Interviewer: The binder covers a patch of strands and adjoining loops on a DUF4352 domain-containing protein.

The target sequence is: MKAILMAFLSRTVLATVLLSTSALPHAANAQETANQPIASGYHSSGQATAEVSGVVADGDKLTVKVRFINAKEGGSVSTTLYTALSDKDYENDYYLLAGDKKYLLLKDSEGKPLAPASVSLFGNGHVVGVWHGVFPAPPKGQKVTLYIKGVEPLGPFAVPAE

The starting minibinder, 63 residues long, is: MKEYTLDELKKILLKLGFSYIQEDHLGNILLFDEKHYALKFKPSPDDPNKYIFVEAGKYDPFQ

This is the structural model for those sequences.
């Protein structure tokens, strides 16, 4: 058990101190029982589940937020959701479905989809990755399902009122 | 000045108990906890496969 590893971690310990984060608030309660996901499904690897953790309406846009959860407490997760997001891939593999209508990821001014450019699912903790996507907002109250390649369909859930 | 490969950053994530890894729109690597605190590493100007620690702070993982 090597002093080299401890020396390597010394810079990481300094970085941890630089977080300047104090001890947790004293009143810790019931988070896991109070927060059920809006929708959930397995990743095809079997190593993680995807949970829709937020759906935020902002004018004509809808942001859907997803957390990837370790499928086993203490399990090791090491897989890839995607390494790149091309125009053809995002049109076929990443969308909201409302009835028979697809809502595709919006793009920024440079033509990049409003979603992470790459996503790895990696770690031994509870949350092992996150994803988000920004879509044209379907009508308020519309039931939608989120499709992400390699993930079971996430839904249905309702587009929130502003 | 210490430079890290992505594999070394993944090992740091596991050793320090960080939760997940993310690349931002500038190509930086962030090692996040579940409370949105992260260690941020920028690409090395000398080696595209290496990263250099920049800062620790609170970030929005959904941006």
């Amino acid at each position: 058990m090597k002093a080299i590893l401890m020396a390597f971690l010394s810079r990481t310990v300094l970085a941890t101190v630089l977080l300047s984060t104090s001890a947790l608030p004293h009143a810790a309660n019931a988070q896991e029982t109070a927060n059920q996901p809006i929708a959930s499904g397995y990743h095809s690897s079997g190593q993680a589940t995807a949970e829709v953790s937020g759906v935020v309406a902002d004018g004509d846009k809808l942001t859907v937020k997803v957390r990837f959860i370790n499928a086993k407490e203490g399990g090791s997760v090491s897989t890839t959701l995607y390494t790149a997001l091309s125009d053809k891939d995002y049109e076929n593999d990443y969308y909201l479905l409302a009835g028979d209508k697809k809502y595709l990821l919006l793009k920024d001014s440079e033509g990049k989809p409003l979603a992470p450019a790459s996503v790895s699912l990696f770690g031994n903790g509870h949350v092992v990755g996150v994803w988000h996507g920004v879509f044209p907002a379907p009508p308020k109250g519309q039931k939608v399902t989120l499709y992400i390649k390699g993930v079971e369909p996430l839904g249905p859930f309702a587009v929130p009122a502003e | 000045m210490k430079e890290y490969t992505l594999d070394e950053l993944k090992k740091i994530l596991l050793k320090l108990g960080f939760s997940y890894i993310q690349e931002d729109h500038l190509g930086n690597i962030l090692l996040f906890d579940e409370k949105h605190y992260a260690l941020k590493f920028k690409p090395s100007p000398d080696d595209p496969n290496k990263y250099i620690f920049v800062e620790a702070g609170k970030y929005d993982p959904f941006q």

How do they meet?

Designer: The binder's K10, L13 and L14, on its first helix, gather around the target's F122. On its first strand, Y20 lies along target residues V127 to V130, and E23 hydrogen bonds to target S118. Binder S19 and E34 bond to the backbone of target V127, while binder F62 rests against the target's K65, V130, W131 and H132. Every structure and binding outcome here is predicted rather than measured.

Interviewer: What does A to I at binder position 56 do to the interaction?

Designer: It is predicted to tighten it, and this becomes the working design. Neither side chain on this fourth-strand site keeps steady contact with the target. The pose shifts, but the contacts don't explain the gain.

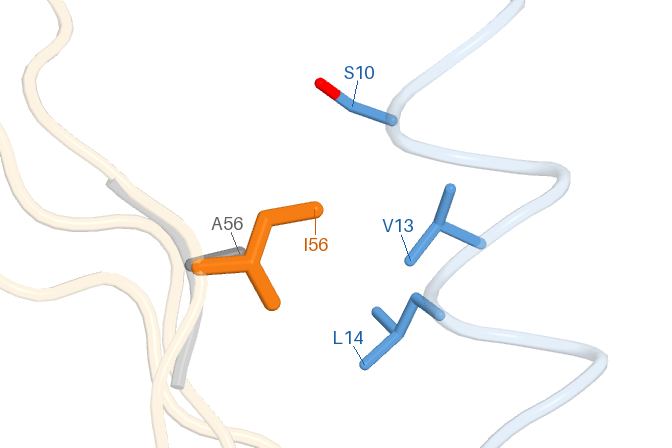
A to I at position 56, with the old binder laid onto the new pose, shows the old side chain in gray, the new in orange and target S10, V13 and L14 in blue. In every panel, a dashed line is a polar contact in that particular model; some don't hold up in repeat predictions, and the text doesn't count them.

Interviewer: Is the variant with F to W at position 18 predicted to bind more strongly?

Designer: No, it is expected to bind far more weakly, so F18 stays. Neither ring steadily touches the target from this loop. Yet the binder moves: E34 stops packing against target H126 and V127, and F62 loses its backbone bond to target H132. The larger ring may act indirectly.

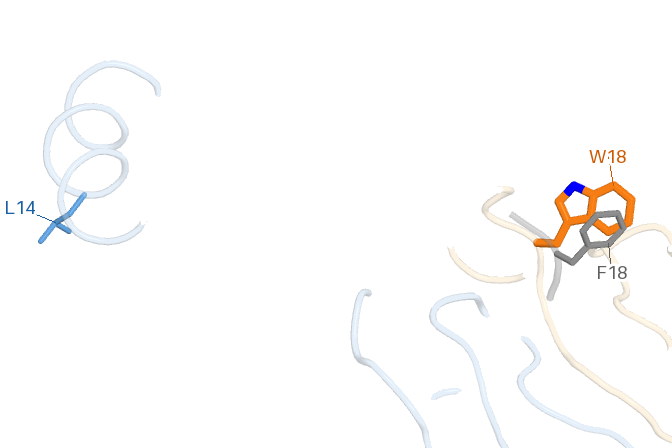
F to W at position 18 is shown with the target's L14.

Interviewer: After K to A at position 15, I to A at 21 and H to F at 25, does it bind more or less avidly?

Designer: Far less avidly, the prediction suggests, and none is kept. The variant has no dependable placement on the target. Of the original residues, only I21 on the first strand even grazes it, at target S120 and F122. Shortening that side chain may matter, but this round cannot separate the mutations.

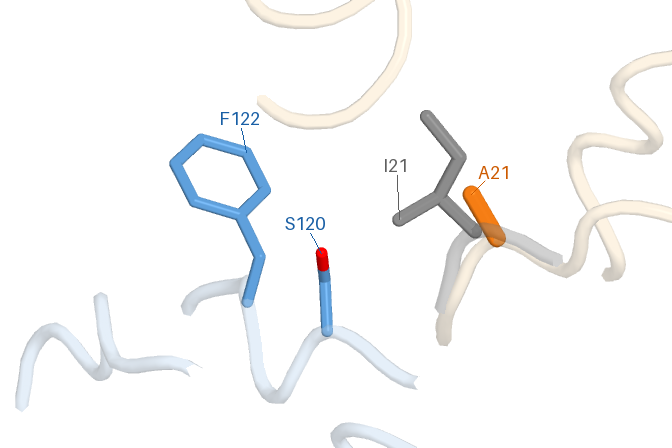
I to A at position 21 is laid onto the earlier pose beside target S120 and F122.

Interviewer: Do K to D at position 35, L to Y at 39 and F to V at 62 impair binding?

Designer: Yes, predicted binding is severely impaired, and they are dropped. No reliable pose emerges. K35 and L39 have no lasting target contacts, whereas F62 reaches from a loop to target K65 and V130 through H132. Valine probably cannot cover that surface, although the other mutations may contribute.

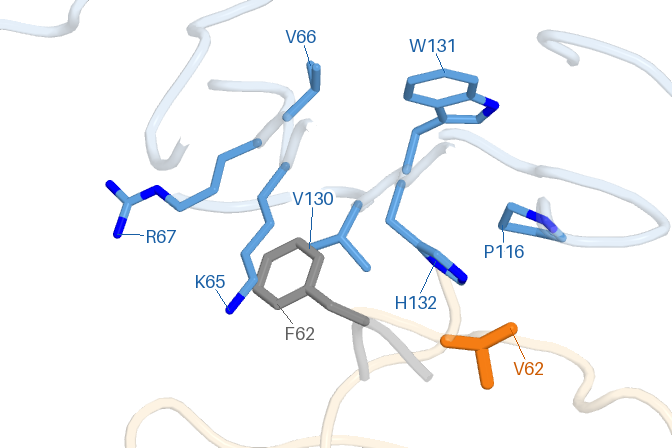
F to V at position 62 is laid onto the earlier pose near target K65, V130, W131 and H132.

Interviewer: Assume L to I at position 14, F to R at 53 and I to W at 56. Is binding predicted to drop?

Designer: Yes, sharply, so the working design stands. Binder L14 fits against target F122, G123 and N124, while the variant cannot be placed with confidence. Isoleucine's different branching could spoil that fit, or the new charge and bulk on the fourth strand could disturb the fold.

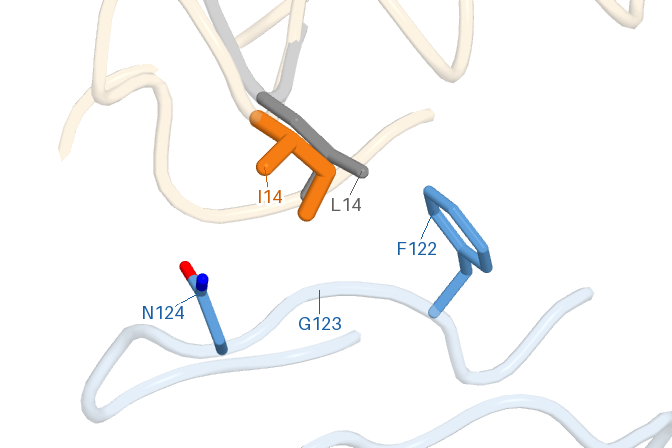
L to I at position 14 is shown with target F122, G123 and N124.

Interviewer: How does I to S at position 21 rank against the working design?

Designer: Far below it in predicted binding, and it is discarded. I21 only brushes target S120 and F122, yet serine leaves the pose uncertain. I infer that nonpolar bulk matters here more than the light contact suggests, which also fits the earlier alanine variant.

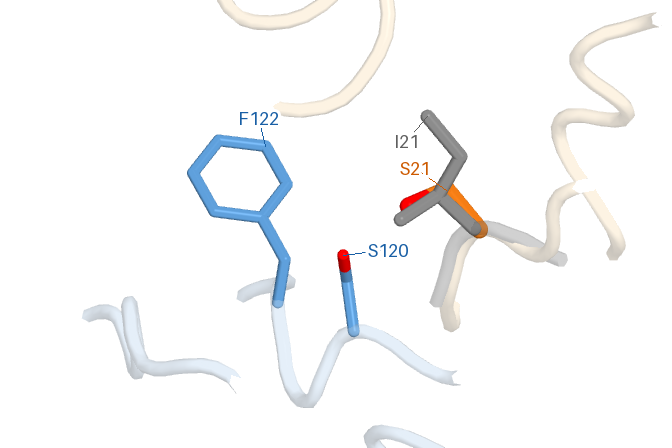
I to S at position 21 appears beside target S120 and F122.

Interviewer: Say what I to M at position 21, E to Q at 23 and H to R at 25 do to the interaction.

Designer: They tighten the modelled interaction, and all are carried forward. M21 settles against target S120. Q23 keeps the hydrogen bond to target S118 and adds packing and backbone-to-backbone bonding with A117 and S118. Where H25 has no steady partner, R25 reaches from its loop to form a salt bridge with target D108, lies against K112 and L114, and bonds through its backbone to K112.

As the pose shifts, binder Q22 engages target P116 and V130, and binder P61 meets V130. Binder L14 leaves target G123, and E34 stops packing against target H126 and V127. Backbone pairing and complementary charge plausibly outweigh those losses, though no single mutation can take the credit.

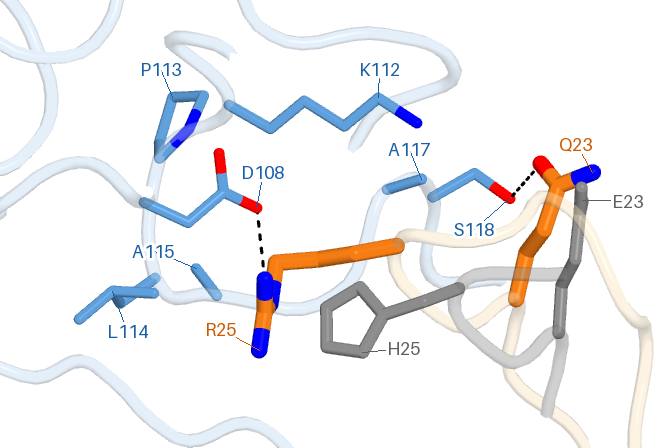
H to R at position 25 and E to Q at 23 are shown with target D108, K112, L114, A117 and S118.

Interviewer: Is K to M at position 10 predicted to strengthen binding?

Designer: No, computed binding is much weaker, so K10 stays. Both side chains lean from the helix onto target F122, so the contacts don't explain it. Lysine's positive charge may supply something methionine cannot.

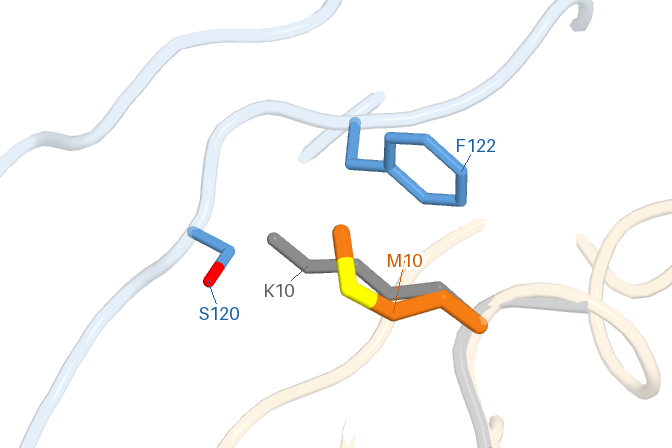
K to M at position 10 appears with target S120 and F122.

Interviewer: After I to P at position 56, is binding more or less avid?

Designer: Much less avid, by prediction, and the mutation is set aside. I56 has no steady target contact to lose, but with proline no trustworthy pose appears. Proline lacks a backbone amide hydrogen and may unsettle the strand in this particular sequence.

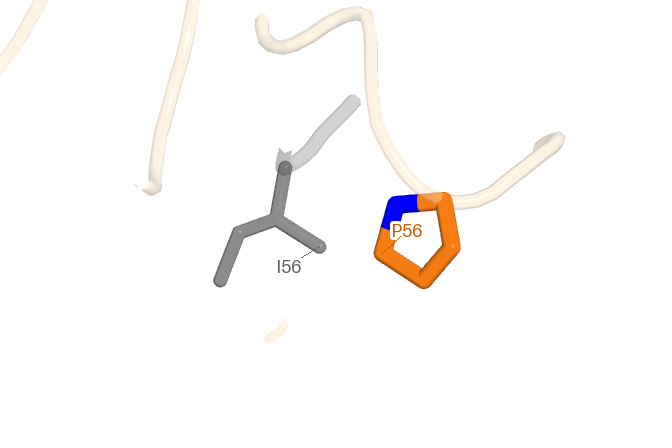
I to P at position 56 is laid onto the earlier pose, with no target residue close enough to draw.

Interviewer: Do M to I at position 21, Q to K at 23 and R to H at 25 impair binding?

Designer: Yes, heavily in the prediction, so the working design is unchanged. I21 only skims target S120 and F122, K23 loses the backbone pairing and scarcely reaches target S118, and H25 gives up the target loop, including the D108 salt bridge. The pose shifts, restoring binder L14 against target G123 but removing the contacts of binder Q22 and P61. This supports the value of the replaced residues as a group.

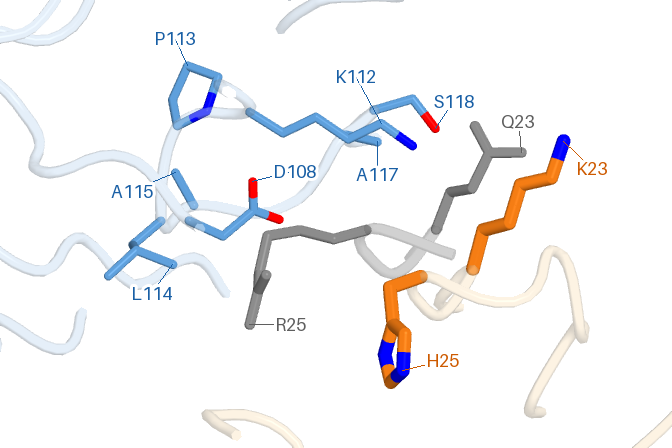
R to H at position 25 and Q to K at 23 are shown with target D108, K112, L114, A117 and S118.

Interviewer: Suppose Y to L at position 20 is introduced. Should binding drop?

Designer: Yes, it is predicted to fall steeply, and Y20 is retained. Tyrosine spans target V127 through V130, while leucine yields no convincing pose. That stretch probably suits a broad, flat ring, since G129 has no side chain in the way.

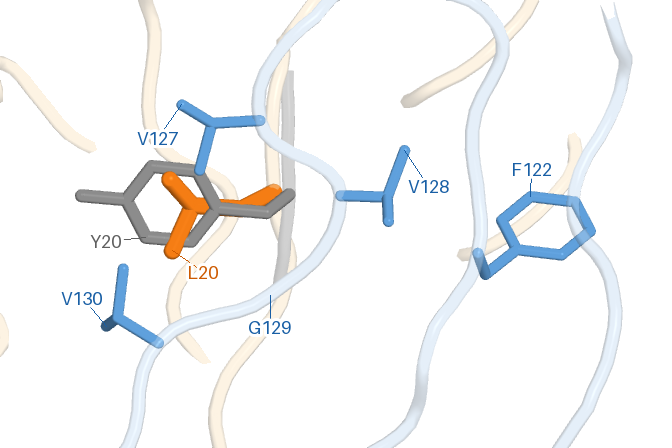
Y to L at position 20 is laid onto the earlier pose near target F122 and V127 through V130.

Interviewer: Where does K to W at position 10 rank?

Designer: Far below the working design in expected binding, so it is rejected. Lysine lies against target F122, but the tryptophan variant finds no reliable placement. Together with methionine, this suggests that extra hydrophobicity cannot replace a slender, charged side chain here.

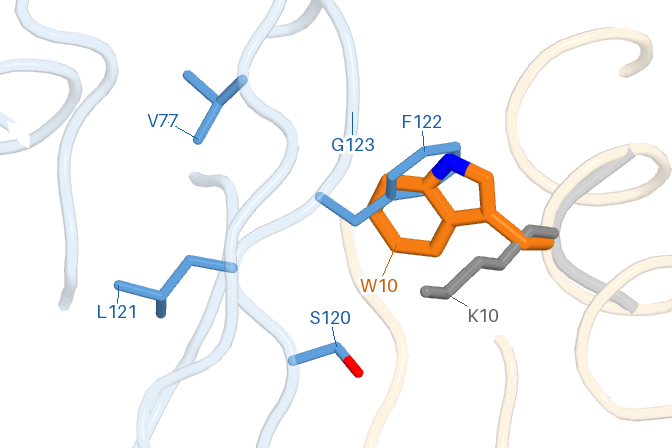
K to W at position 10 is laid onto the earlier pose near target V77 and S120 through G123.

Interviewer: What does Q to V at position 22 do to the interaction?

Designer: It tightens the predicted interaction and joins the working design. Valine keeps the packing against target P116 but gives up glutamine's hydrogen bond to the V130 backbone. The pose adjusts, with binder F62 gaining contact with target W131 and a backbone bond to H132, while R25 stops packing against target K112 and P61 leaves target V130. Valine favors strands and may better suit this nonpolar patch.

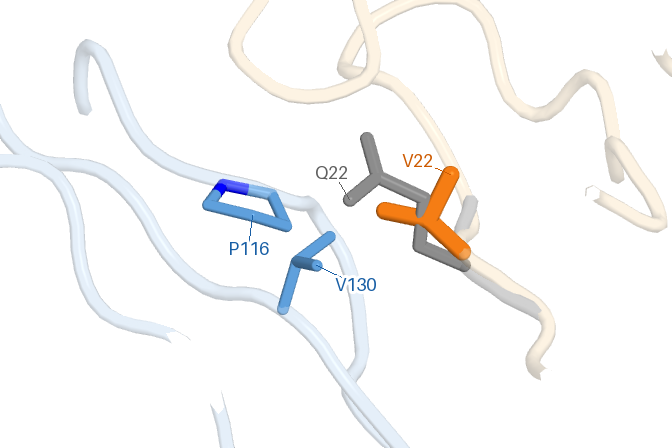
Q to V at position 22 appears with target P116 and V130, the old binder laid onto the new pose.

Interviewer: With L to E at position 6, D to L at 24 and I to P at 56, is binding predicted to be stronger?

Designer: Yes, it is modelled as stronger, and all are kept. Unlike L6, E6 reaches the target from the helix, hydrogen bonding to S120. L24, like the aspartate, only grazes target A117. I56 by now touches target I4, a contact proline lacks. In the shifted pose, M21 leaves target S120, and R25 trades its backbone bond to target K112 for packing.

Proline alone is strongly unfavorable in the earlier round, so either its effect depends on context or the accompanying mutations outweigh its cost.

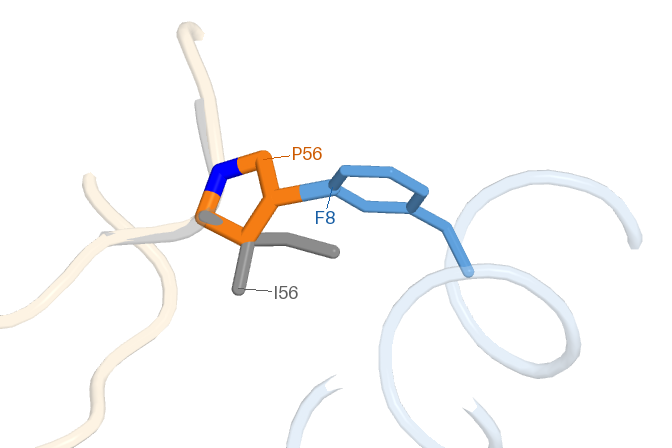
I to P at position 56 appears with target F8, the old binder laid onto the new pose.

Interviewer: After K to R at position 10, V to L at 22 and Q to E at 23, does it bind more or less avidly?

Designer: Far less avidly, according to the prediction, and none is adopted. The pose becomes unreliable. These mutations look conservative, but each alters an interface residue: K10 against target F122, V22 against target P116 and V130, and Q23 along target A117 and S118. Changed shape or charge at any of them could be responsible.

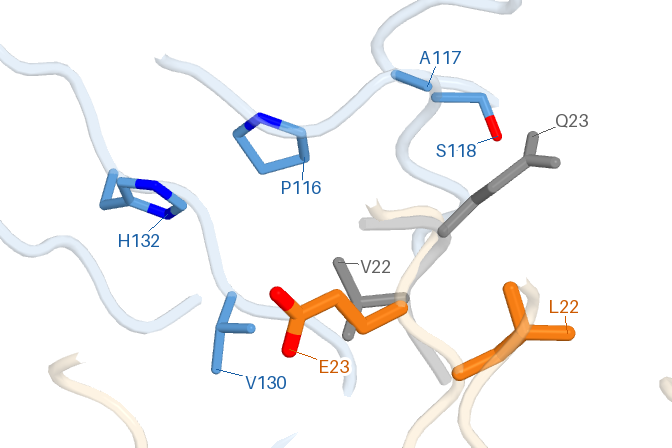
Q to E at position 23 and V to L at 22 are laid onto the earlier pose near target P116, A117, S118 and V130.

Interviewer: Does L to Y at position 30 impair binding?

Designer: No, it improves predicted binding and is kept. Neither residue makes steady target contact from the second strand, so the contacts offer no explanation. An effect within the binder's own fold is possible.

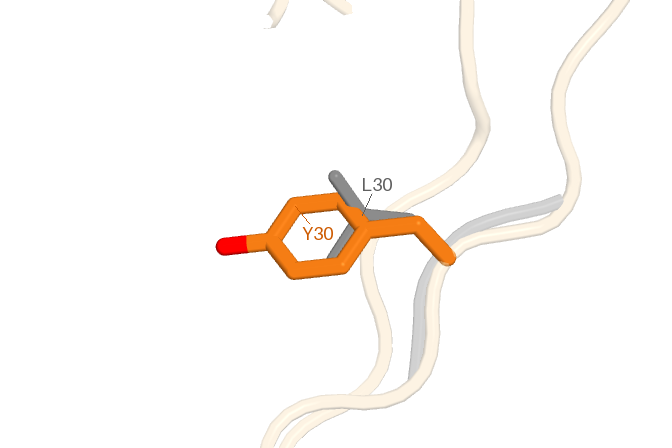
L to Y at position 30 is shown with no target residue close enough to draw.

Interviewer: Which design comes out best overall?

Designer: That one, with predicted binding far better than the start. It carries E6, M21, V22, Q23, L24, R25, Y30 and P56.

Its sequence is: MKEYTEDELKKILLKLGFSYMVQLRLGNIYLFDEKHYALKFKPSPDDPNKYIFVEPGKYDPFQ

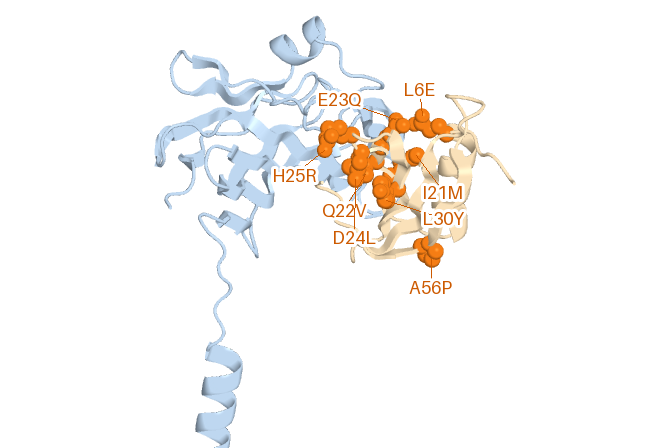
The whole final complex shows the target in pale blue, the binder in pale orange and side chains that differ from the start as orange spheres.

Interviewer: So what does this target want from a binder?

Designer: The predictions favor a helix that surrounds target F122 with lysine at position 10 and leucines at 13 and 14. They favor aromatic rings at 20, along target V127 to V130, and probably at 62, against target K65 and V130 to H132. Compact valine at 22 suits target P116 and V130, while polar S19 and E34 bond to the target's V127 backbone.

Supported only in combination are glutamine at 23 pairing with target A117 and S118, arginine at 25 meeting target D108, and glutamate at 6 bonding to target S120. Position 21 seems to need nonpolar bulk even when contact is light.

The predictions argue against methionine or tryptophan at 10, tryptophan at 18, leucine at 20 and small residues at 21. Away from the main interface, as with proline at 56, they favor judging each mutation in the sequence that carries it.